Engineering a nanobody against a DUF5655 domain protein

A histidine, able both to form hydrogen bonds and to offer a flat ring for packing, stands among small alanines on one helix of the target. That target is a DUF5655 domain-containing protein from Actinomycetota, and the sequence used may represent just one domain of it. The binder is a nanobody of 118 residues. All structures and binding outcomes here are computational estimates, and none has been measured.

Target sequence: MSVEDYLATAPEHERPVAAALIAHAAGLEEAVVEPVSVGLILKRRSTFVMARTMTRWVSLGISLPRVVADPAPDRKVQQYSSTYHHVWNVRTVDDLLPLLGLVDEAYEADA

Starting nanobody sequence: QVQLVETGGGLVQAGGSLRLSCATSGFILSRNVNGWYRQAPGKERELVASIFRAGYTIYADSVKGRFTISRDNAKNTISLEMNSLKPDDTAVYYCNILSLGGGGEKNWGQGTQVTVSS

Predicted structure:
């Protein structure tokens, strides 16, 4: 499935969020956007962002080398080795925008 | 010192067109997310259009196909061309630069009024 096919079939509540995330990732030279059964992932050396399609939001997972408290994650932060998995519930593009710096940080850390 | 100044608002009949302009200083537009938001009386500010670092654009469903965001990096301007205007487009329009980083900082102009009469 291509990214274009994914966007054409995405639920209405997800499509603007997914499109914005894809557009941001296009500015990250080594990032690859990959549709998966549960949503979208961003990969560099490993998966650094997972956007899961939920009934009324996008569950945005970001793997960071530190614990982030602001904006407050919507789930308990889980540690995996030297990385911390954070999840935010994203309903609109405006909810996504403050998280894009964290996407950049996760990308840079996954060098 | 950073500044954003919106111009180009006014009164227009339904079906008409306006072009909003945002003069910016203190930013490198191509390294940030730039946008237009609007706020009608008694409502929350909502995203209208954004242009991303790579030039990709996103629009609110309510304006898609009628509005076009653009950026001129050499002139440090962000523009919004608005066609087929409707009374529901009546609002104060704000330009915005999102400074990327932990938590993302939004930088706002003072706004320009757009009034669409039926």
């Amino acid at each position: 499935m291509s990214v274009e096919d994914y966007l054409a079939t995405a639920p209405e509540h997800e499509r603007p969020v997914a499109a914005a995330l894809i557009a941001h990732a296009a500015g990250l030279e080594e990032a690859v956007v990959e549709p998966v059964s549960v949503g979208l992932i961003l990969k560099r050396r490993s998966t650094f962002v997972m956007a899961r399609t939920m009934t009324r939001w996008v569950s945005l997972g970001i793997s960071l080398p530190r614990v982030v408290a602001d904006p407050a994650p919507d789930r308990k932060v889980q540690q995996y080795s030297s990385t911390y998995h954070h999840v935010w519930n994203v309903r609109t593009v405006d909810d996504l925008l403050p998280l894009l710096g964290l996407v950049d940080e996760a990308y840079e850390a996954d060098a | 010192q950073v500044q954003l100044v919106e111009t180009g608002g006014g009164l227009v009949q339904a079906g008409g067109s306006l072009r909003l302009s945002c003069a910016t200083s203190g930013f490198i537009l191509s390294r940030n997310v730039n946008g237009w938001y609007r706020q009608a009386p008694g409502k929350e500010r909502e995203l209208v259009a954004s242009i991303f670092r790579a030039g990709y654009t996103i629009y609110a469903d309510s304006v898609k196909g009628r509005f076009t965001i653009s950026r001129d990096n050499a002139k440090n301007t962000i523009s919004l061309e608005m066609n087929s205007l409707k009374p529901d487009d009546t609002a104060v329009y704000y330009c915005n630069i999102l400074s990327l980083g932990g938590g993302g900082e939004k930088n706002w102009g003072q706004g320009t009024q757009v009034t669409v009469s039926s």

Residues are numbered sequentially along each chain, without an antibody numbering scheme. Each trial makes a mutation in the running best and is compared with it. At first the running best is the starting nanobody, which cannot be placed on the target with confidence.

In the first trial, the R53N mutation in the binder's CDR2 loop decreases its predicted affinity for the target. A long, positively charged arginine gives way to a short, neutral amide. Neither version has a dependable binding orientation, so the decline cannot be traced to a particular contact. Arg53 stays.

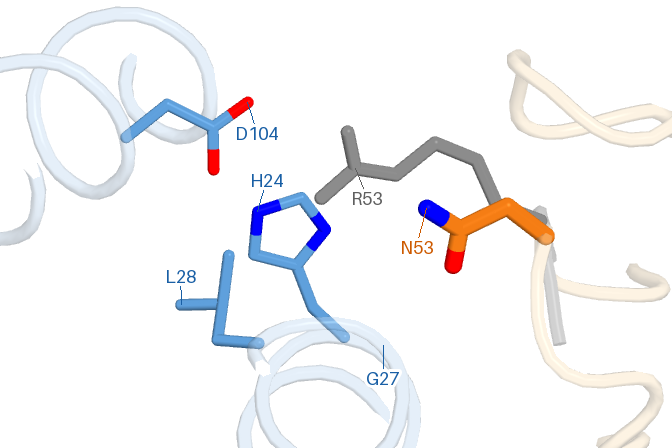
R53N near target His24, Gly27, Leu28 and Asp104, with the old side chain in gray, the new one in orange and the target's residues in blue. Only one of the repeated predictions is pictured each time, with dashes for its possible hydrogen bonds; the text follows the consensus of the predictions, so the two can differ.

The R53S variant, set against the running best, is predicted to be a weaker binder. Serine also removes the charge at this CDR2 position and shortens the side chain further. The complex is again too uncertain to supply a structural explanation, and the mutation is dropped.

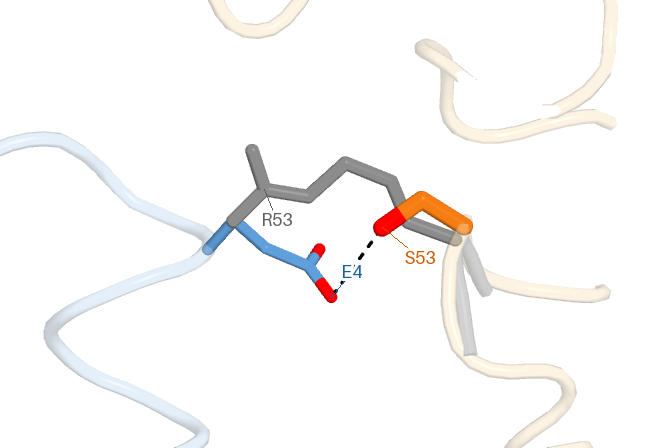
R53S, with the old binder superimposed on the new pose and target Glu4 drawn.

Once G103P is made in CDR3, the modelled interaction with the target is undermined. Replacing glycine with proline restricts the backbone of a glycine-rich stretch. That might deny the loop a useful shape, but with no reliable placement before or after, this is conjecture. Gly103 is retained.

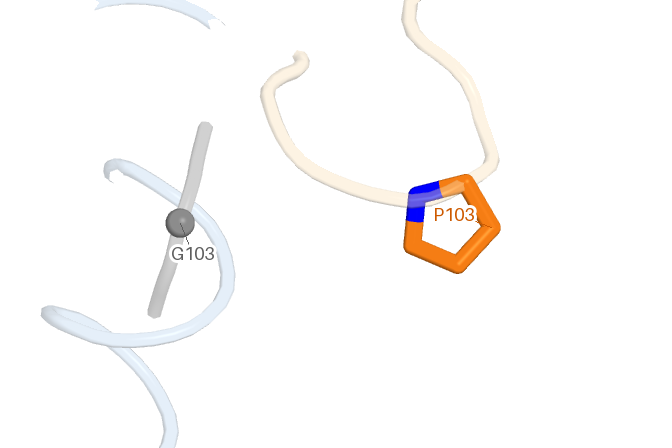
G103P, with the old binder superimposed on the new pose and no target residue close enough to draw.

Under K106R, also in CDR3, the interface is predicted to become stronger. With lysine the binder had no settled position, whereas Arg106 forms a salt bridge with target Asp94 and a hydrogen bond to that residue's backbone. Both side chains are positive, but arginine's broad guanidinium group can donate hydrogen bonds in several directions, which probably lets it hold side chain and backbone together. K106R enters the running best.

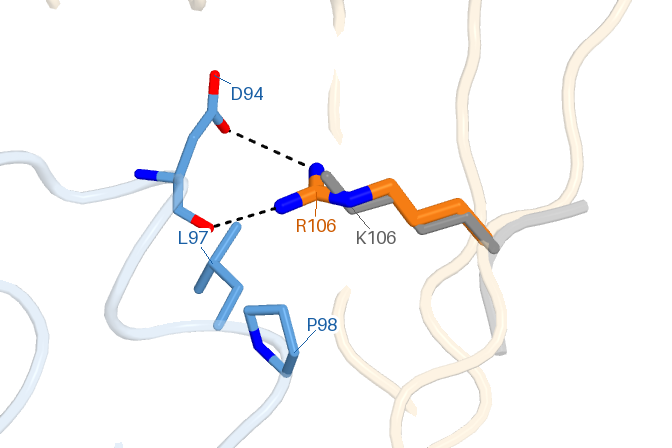
K106R beside target Asp94, Leu97 and Pro98.

The R106H variant's predicted grip on the target is looser than before. The salt bridge and backbone hydrogen bond to target Asp94 give way to a complex with no trustworthy orientation. Histidine is shorter than arginine and mostly uncharged at neutral pH, so it is probably a poor partner for the aspartate. Arg106 remains.

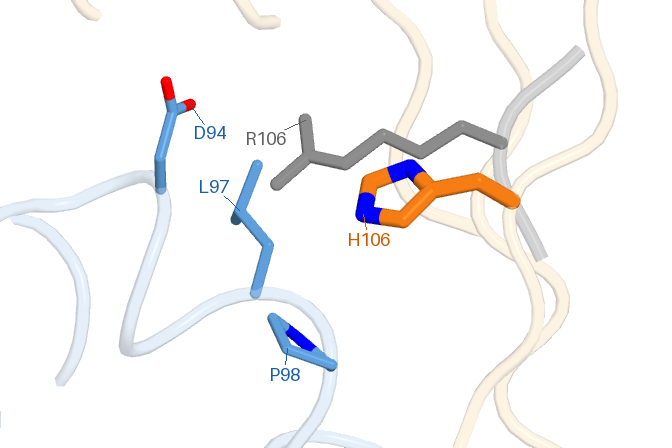
R106H with target Asp94, Leu97 and Pro98.

The interaction made by the L98F variant gains considerable strength over the running best in the prediction. In CDR3, the binder's Leu98 rested against target Leu97, and Phe98 covers both Leu97 and Pro98. Nearby, binder Val33 comes into contact with Leu97 while binder Phe52 leaves it. The broad aromatic ring seems to suit this nonpolar patch, since it can bury more surface and lie against the proline ring. L98F is carried forward alongside K106R.

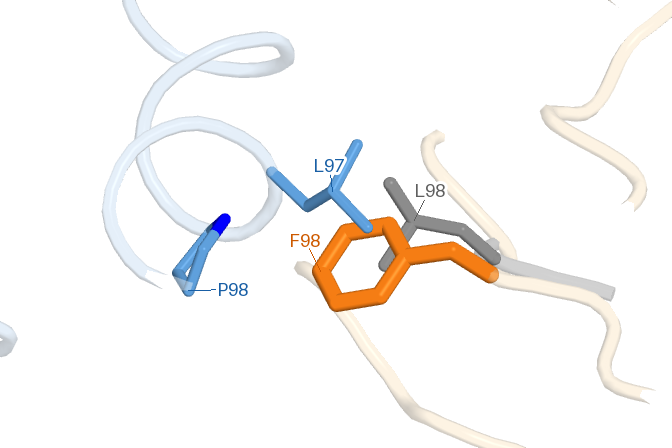
L98F next to target Leu97 and Pro98.

Within the binder's CDR3, the L100M mutation leaves predicted affinity about the same. The binder's Leu100 touches the target's Leu100, which happens to share its number. Methionine preserves that contact and also reaches target His24. Either flexible nonpolar side chain appears adequate, and an added contact need not bring an added benefit. The running best keeps leucine.

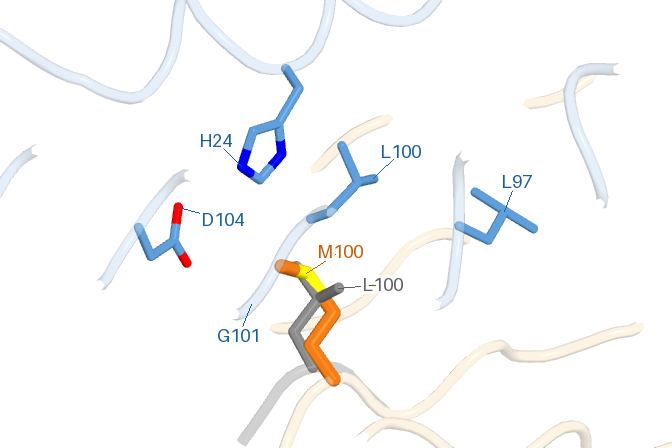
Binder L100M among target His24, Leu97, Leu100, Gly101 and Asp104.

Set against the running best, the F98I variant is expected to bind more weakly. Isoleucine still meets target Leu97 but misses Pro98, and binder Val33 loses its contact with Leu97. Binder Phe52 picks up target Leu97 and Leu100, and binder Leu100 picks up target Gly101, without making up the difference. Since both leucine and isoleucine fall short at position 98, the ring's size and shape probably matter beyond its hydrophobicity. Phe98 stays.

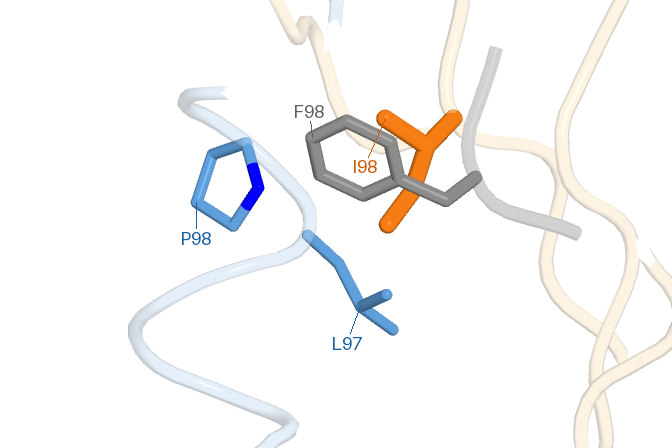
F98I beside target Leu97 and Pro98.

Once L100H is made, the computed interaction is severely undermined. The binder's leucine had lain against target Leu100, and with histidine the nanobody can no longer be positioned reliably. Given that methionine is tolerated, the likely difficulty is putting a rigid, polar ring on a surface that prefers an aliphatic partner. The mutation is discarded.

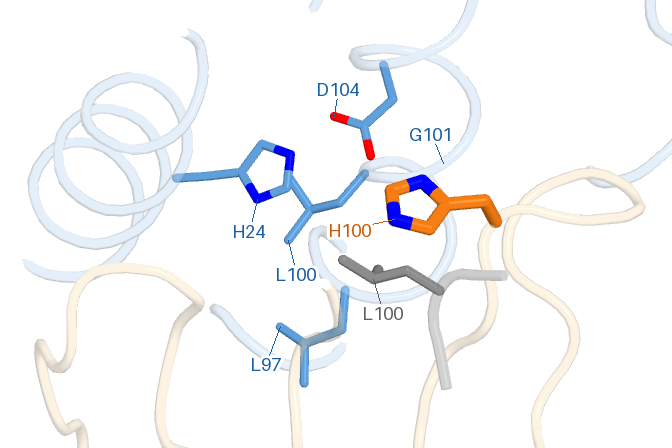
Binder L100H with target His24, Leu97, Leu100, Gly101 and Asp104.

Under V33D, in CDR1, the modelled interface becomes much weaker. Val33 sat against target Leu97, whereas Asp33 hydrogen-bonds to target His24 and the binder shifts. Its Leu47 now touches target Leu97 and its Arg53 touches Gly27. However, binder Tyr37 stops packing against Asp94, Arg53 loses its hydrogen bond to His24, and Phe98 comes off Pro98. A carboxylate is costly to bury beside a leucine, and the new hydrogen bond apparently cannot repay that cost and the disturbance around it. Val33 is kept.

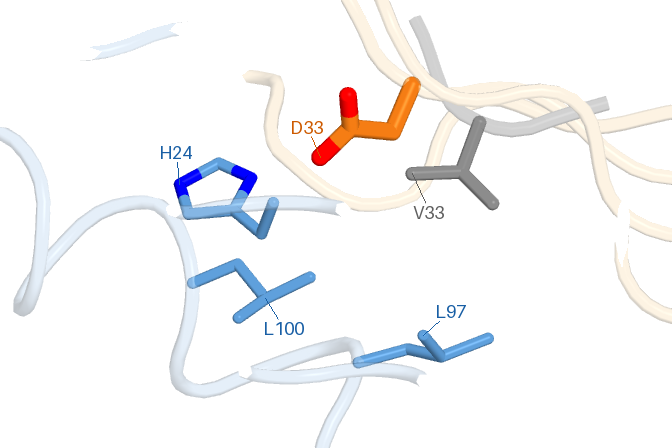
V33D near target His24, Leu97 and Leu100.

The F52I variant's grip is predicted to be far looser than before. In CDR2, Phe52 spans target Ala20, Ala23 and His24, but isoleucine reaches only Ala23 and His24. The binder also loses the contacts of Leu47 with Val93 and Ile58 with Ala19, along with the Arg53 hydrogen bond to His24. Its Tyr56 gains target Ala20 and its Leu100 gains Gly101. Alanines leave a shallow surface on a helix, which a large, flat ring probably covers better than a branched chain. Phe52 remains.

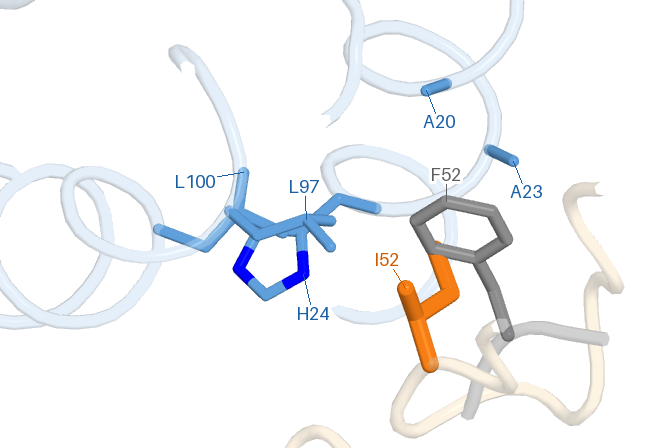
F52I with target Ala20, Ala23, His24, Leu97 and Leu100.

The predicted interaction of the F52S variant loses a great deal of strength against the running best. The ring that covered target Ala20, Ala23 and His24 is replaced by a small polar side chain, and no convincing arrangement of the complex emerges. This fits a need for nonpolar bulk at position 52, and serine is not adopted.

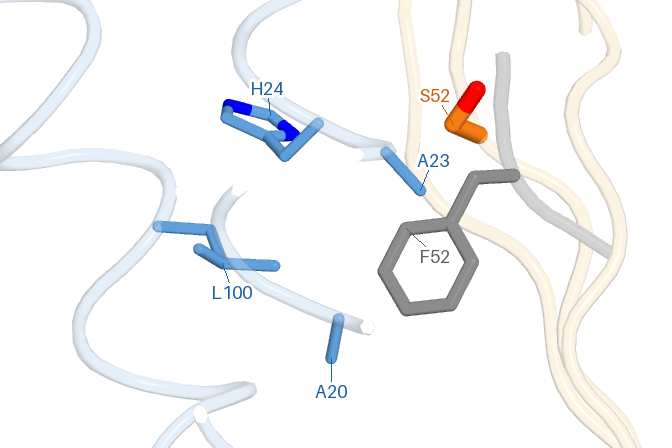
F52S near target Ala20, Ala23, His24 and Leu100.

Within the binder, the R53K mutation makes little difference to predicted affinity. Arg53 donates a hydrogen bond to target His24 and forms a salt bridge with Asp104. Lysine keeps only the salt bridge, which suggests that a positive charge on a long side chain is the main requirement and that the hydrogen bond is dispensable. With no clear gain, arginine stays.

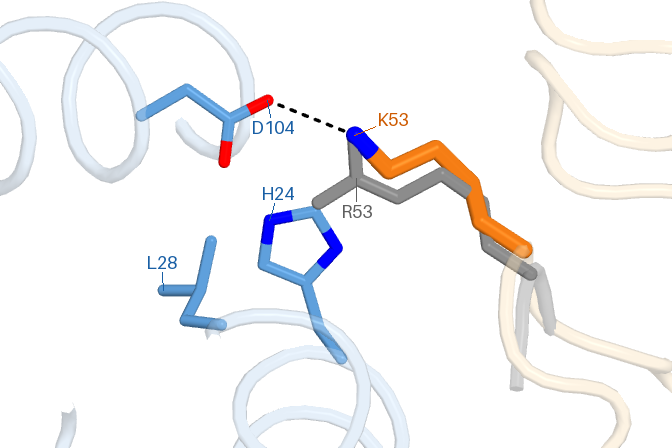
R53K beside target His24, Leu28 and Asp104.

The R106K variant, compared with the running best, is a far weaker binder in the model. Lysine maintains the salt bridge with target Asp94 but gives up arginine's packing against that residue and the hydrogen bond to its backbone. Binder Val33 also loses target Leu97. The same exchange that position 53 tolerates is costly here, probably because this site uses the shape and hydrogen bonding of the guanidinium group as well as its charge. Arg106 is retained.

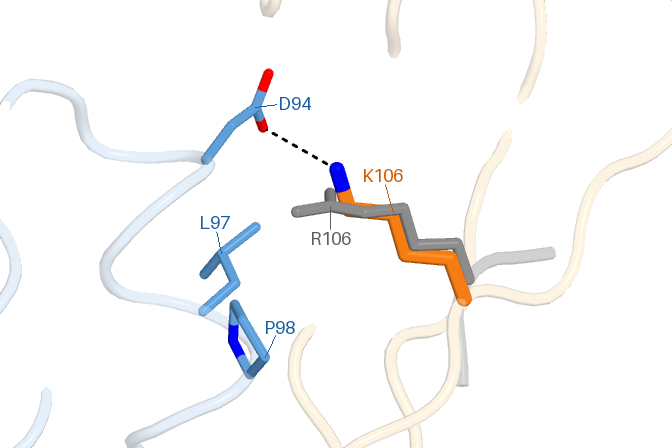
R106K with target Asp94, Leu97 and Pro98.

Once F52L is made, the predicted interaction is greatly undermined. Leucine holds on to target Ala20 but releases Ala23 and His24. Binder Ile58 leaves Ala19 and Ala20, and Leu47 moves from Val93 to Asp94, while Tyr56 gains Ala20 and binder Leu100 gains His24. Like isoleucine, leucine covers only part of the ring's footprint, and the rearranged neighbors do not seem to compensate. The running best is unchanged.

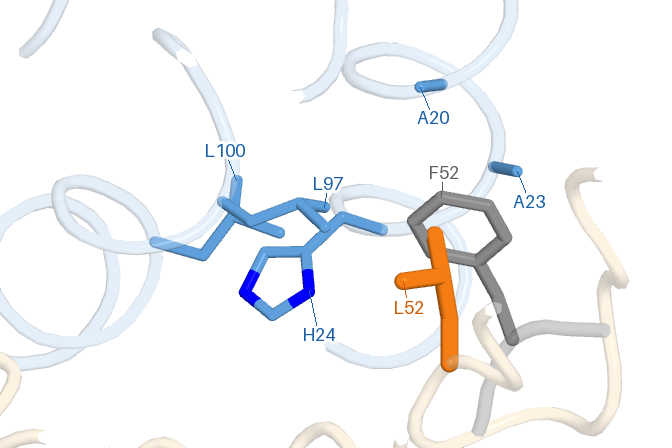
F52L among target Ala20, Ala23, His24, Leu97 and Leu100.

Under R53Y, the interface is expected to become much weaker. Tyrosine lies against target His24 but makes neither the hydrogen bond to it nor the salt bridge with Asp104. Lysine also lacked that hydrogen bond and fared about as well as arginine, so the missing charge is the likelier cause. The earlier results with neutral asparagine and serine agree, although their structures were uncertain. Arg53 stays.

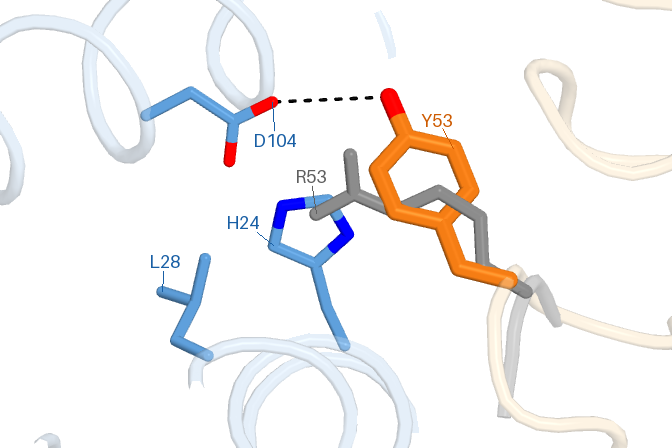
R53Y beside target His24, Leu28 and Asp104.

The Y56V variant's modelled grip on the target is much tighter than before. In CDR2, Tyr56 touched target Ala23 and Ala26, and valine touches Ala23 alone. The contacts do not explain the gain. One possibility is that a compact side chain lets the loop settle against the helix more easily than a bulky ring does. Y56V joins the running best.

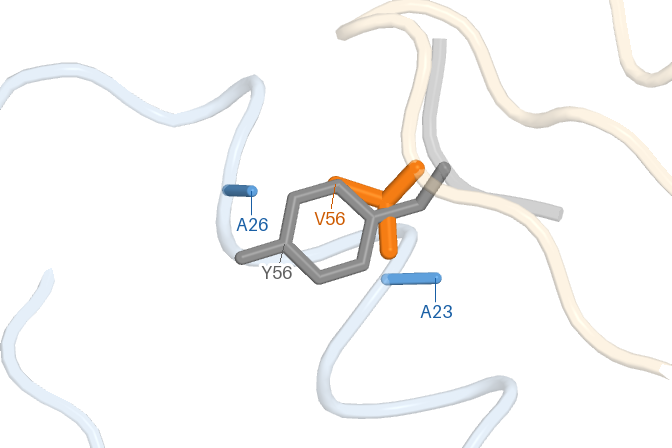
Y56V next to target Ala23 and Ala26.

The interaction made by the F52L variant, now in the Val56 background, is predicted to lose much of the strength of the running best. Here Phe52 contacts target Ala20, Ala23, His24 and Leu97, linking two helical segments, and with leucine the binder's placement becomes uncertain. The preference for phenylalanine thus holds with either tyrosine or valine at position 56, and Phe52 is kept.

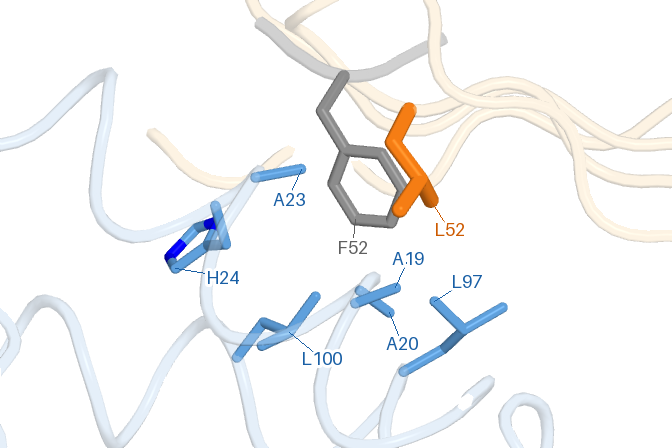
F52L in the Val56 background, with target Ala19, Ala20, Ala23, His24, Leu97 and Leu100.

The best design overall is Y56V/L98F/K106R. It is predicted to bind far better than the starting nanobody, and its interface is modelled with confidence.

Final nanobody sequence: QVQLVETGGGLVQAGGSLRLSCATSGFILSRNVNGWYRQAPGKERELVASIFRAGVTIYADSVKGRFTISRDNAKNTISLEMNSLKPDDTAVYYCNIFSLGGGGERNWGQGTQVTVSS

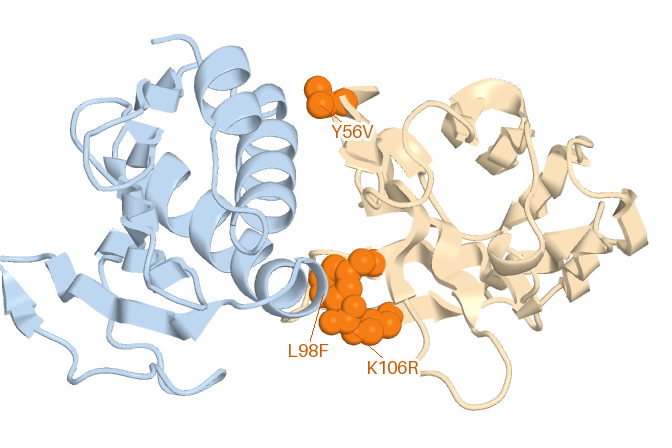
The whole final complex, with the target in pale blue, the binder in pale orange and the side chains that differ from the start as orange spheres.

On this target, the predictions favor nonpolar coverage of two helical segments, supported by positive charges facing two aspartates. They favor phenylalanine at binder position 52, over target Ala20, Ala23, His24 and Leu97, and again at 98, over Leu97 and Pro98. Valine suits position 33 beside target Leu97, leucine or methionine suits position 100 against target Leu100, and valine is preferred to tyrosine at 56 beside Ala23. Of the residues tried, position 106 needs arginine to engage both the side chain and backbone of target Asp94, while position 53 accepts arginine or lysine opposite Asp104.

Other modelled contacts complete the interface, though no trial mutates these positions. In the binder's framework, Tyr37 packs against and hydrogen-bonds to target Asp94, Leu47 meets Val93, and Asp61 pairs with Arg15 while lying near the like charge of Glu12. In CDR2, Ala54 touches target Ala26, and Ile58 covers Ala19, Ala20 and Val93.

The predictions argue against smaller side chains at binder positions 52 and 98, aspartate at 33, histidine at 100, neutral residues at 53, and lysine or histidine at 106. With less certainty, they also disfavor proline at 103.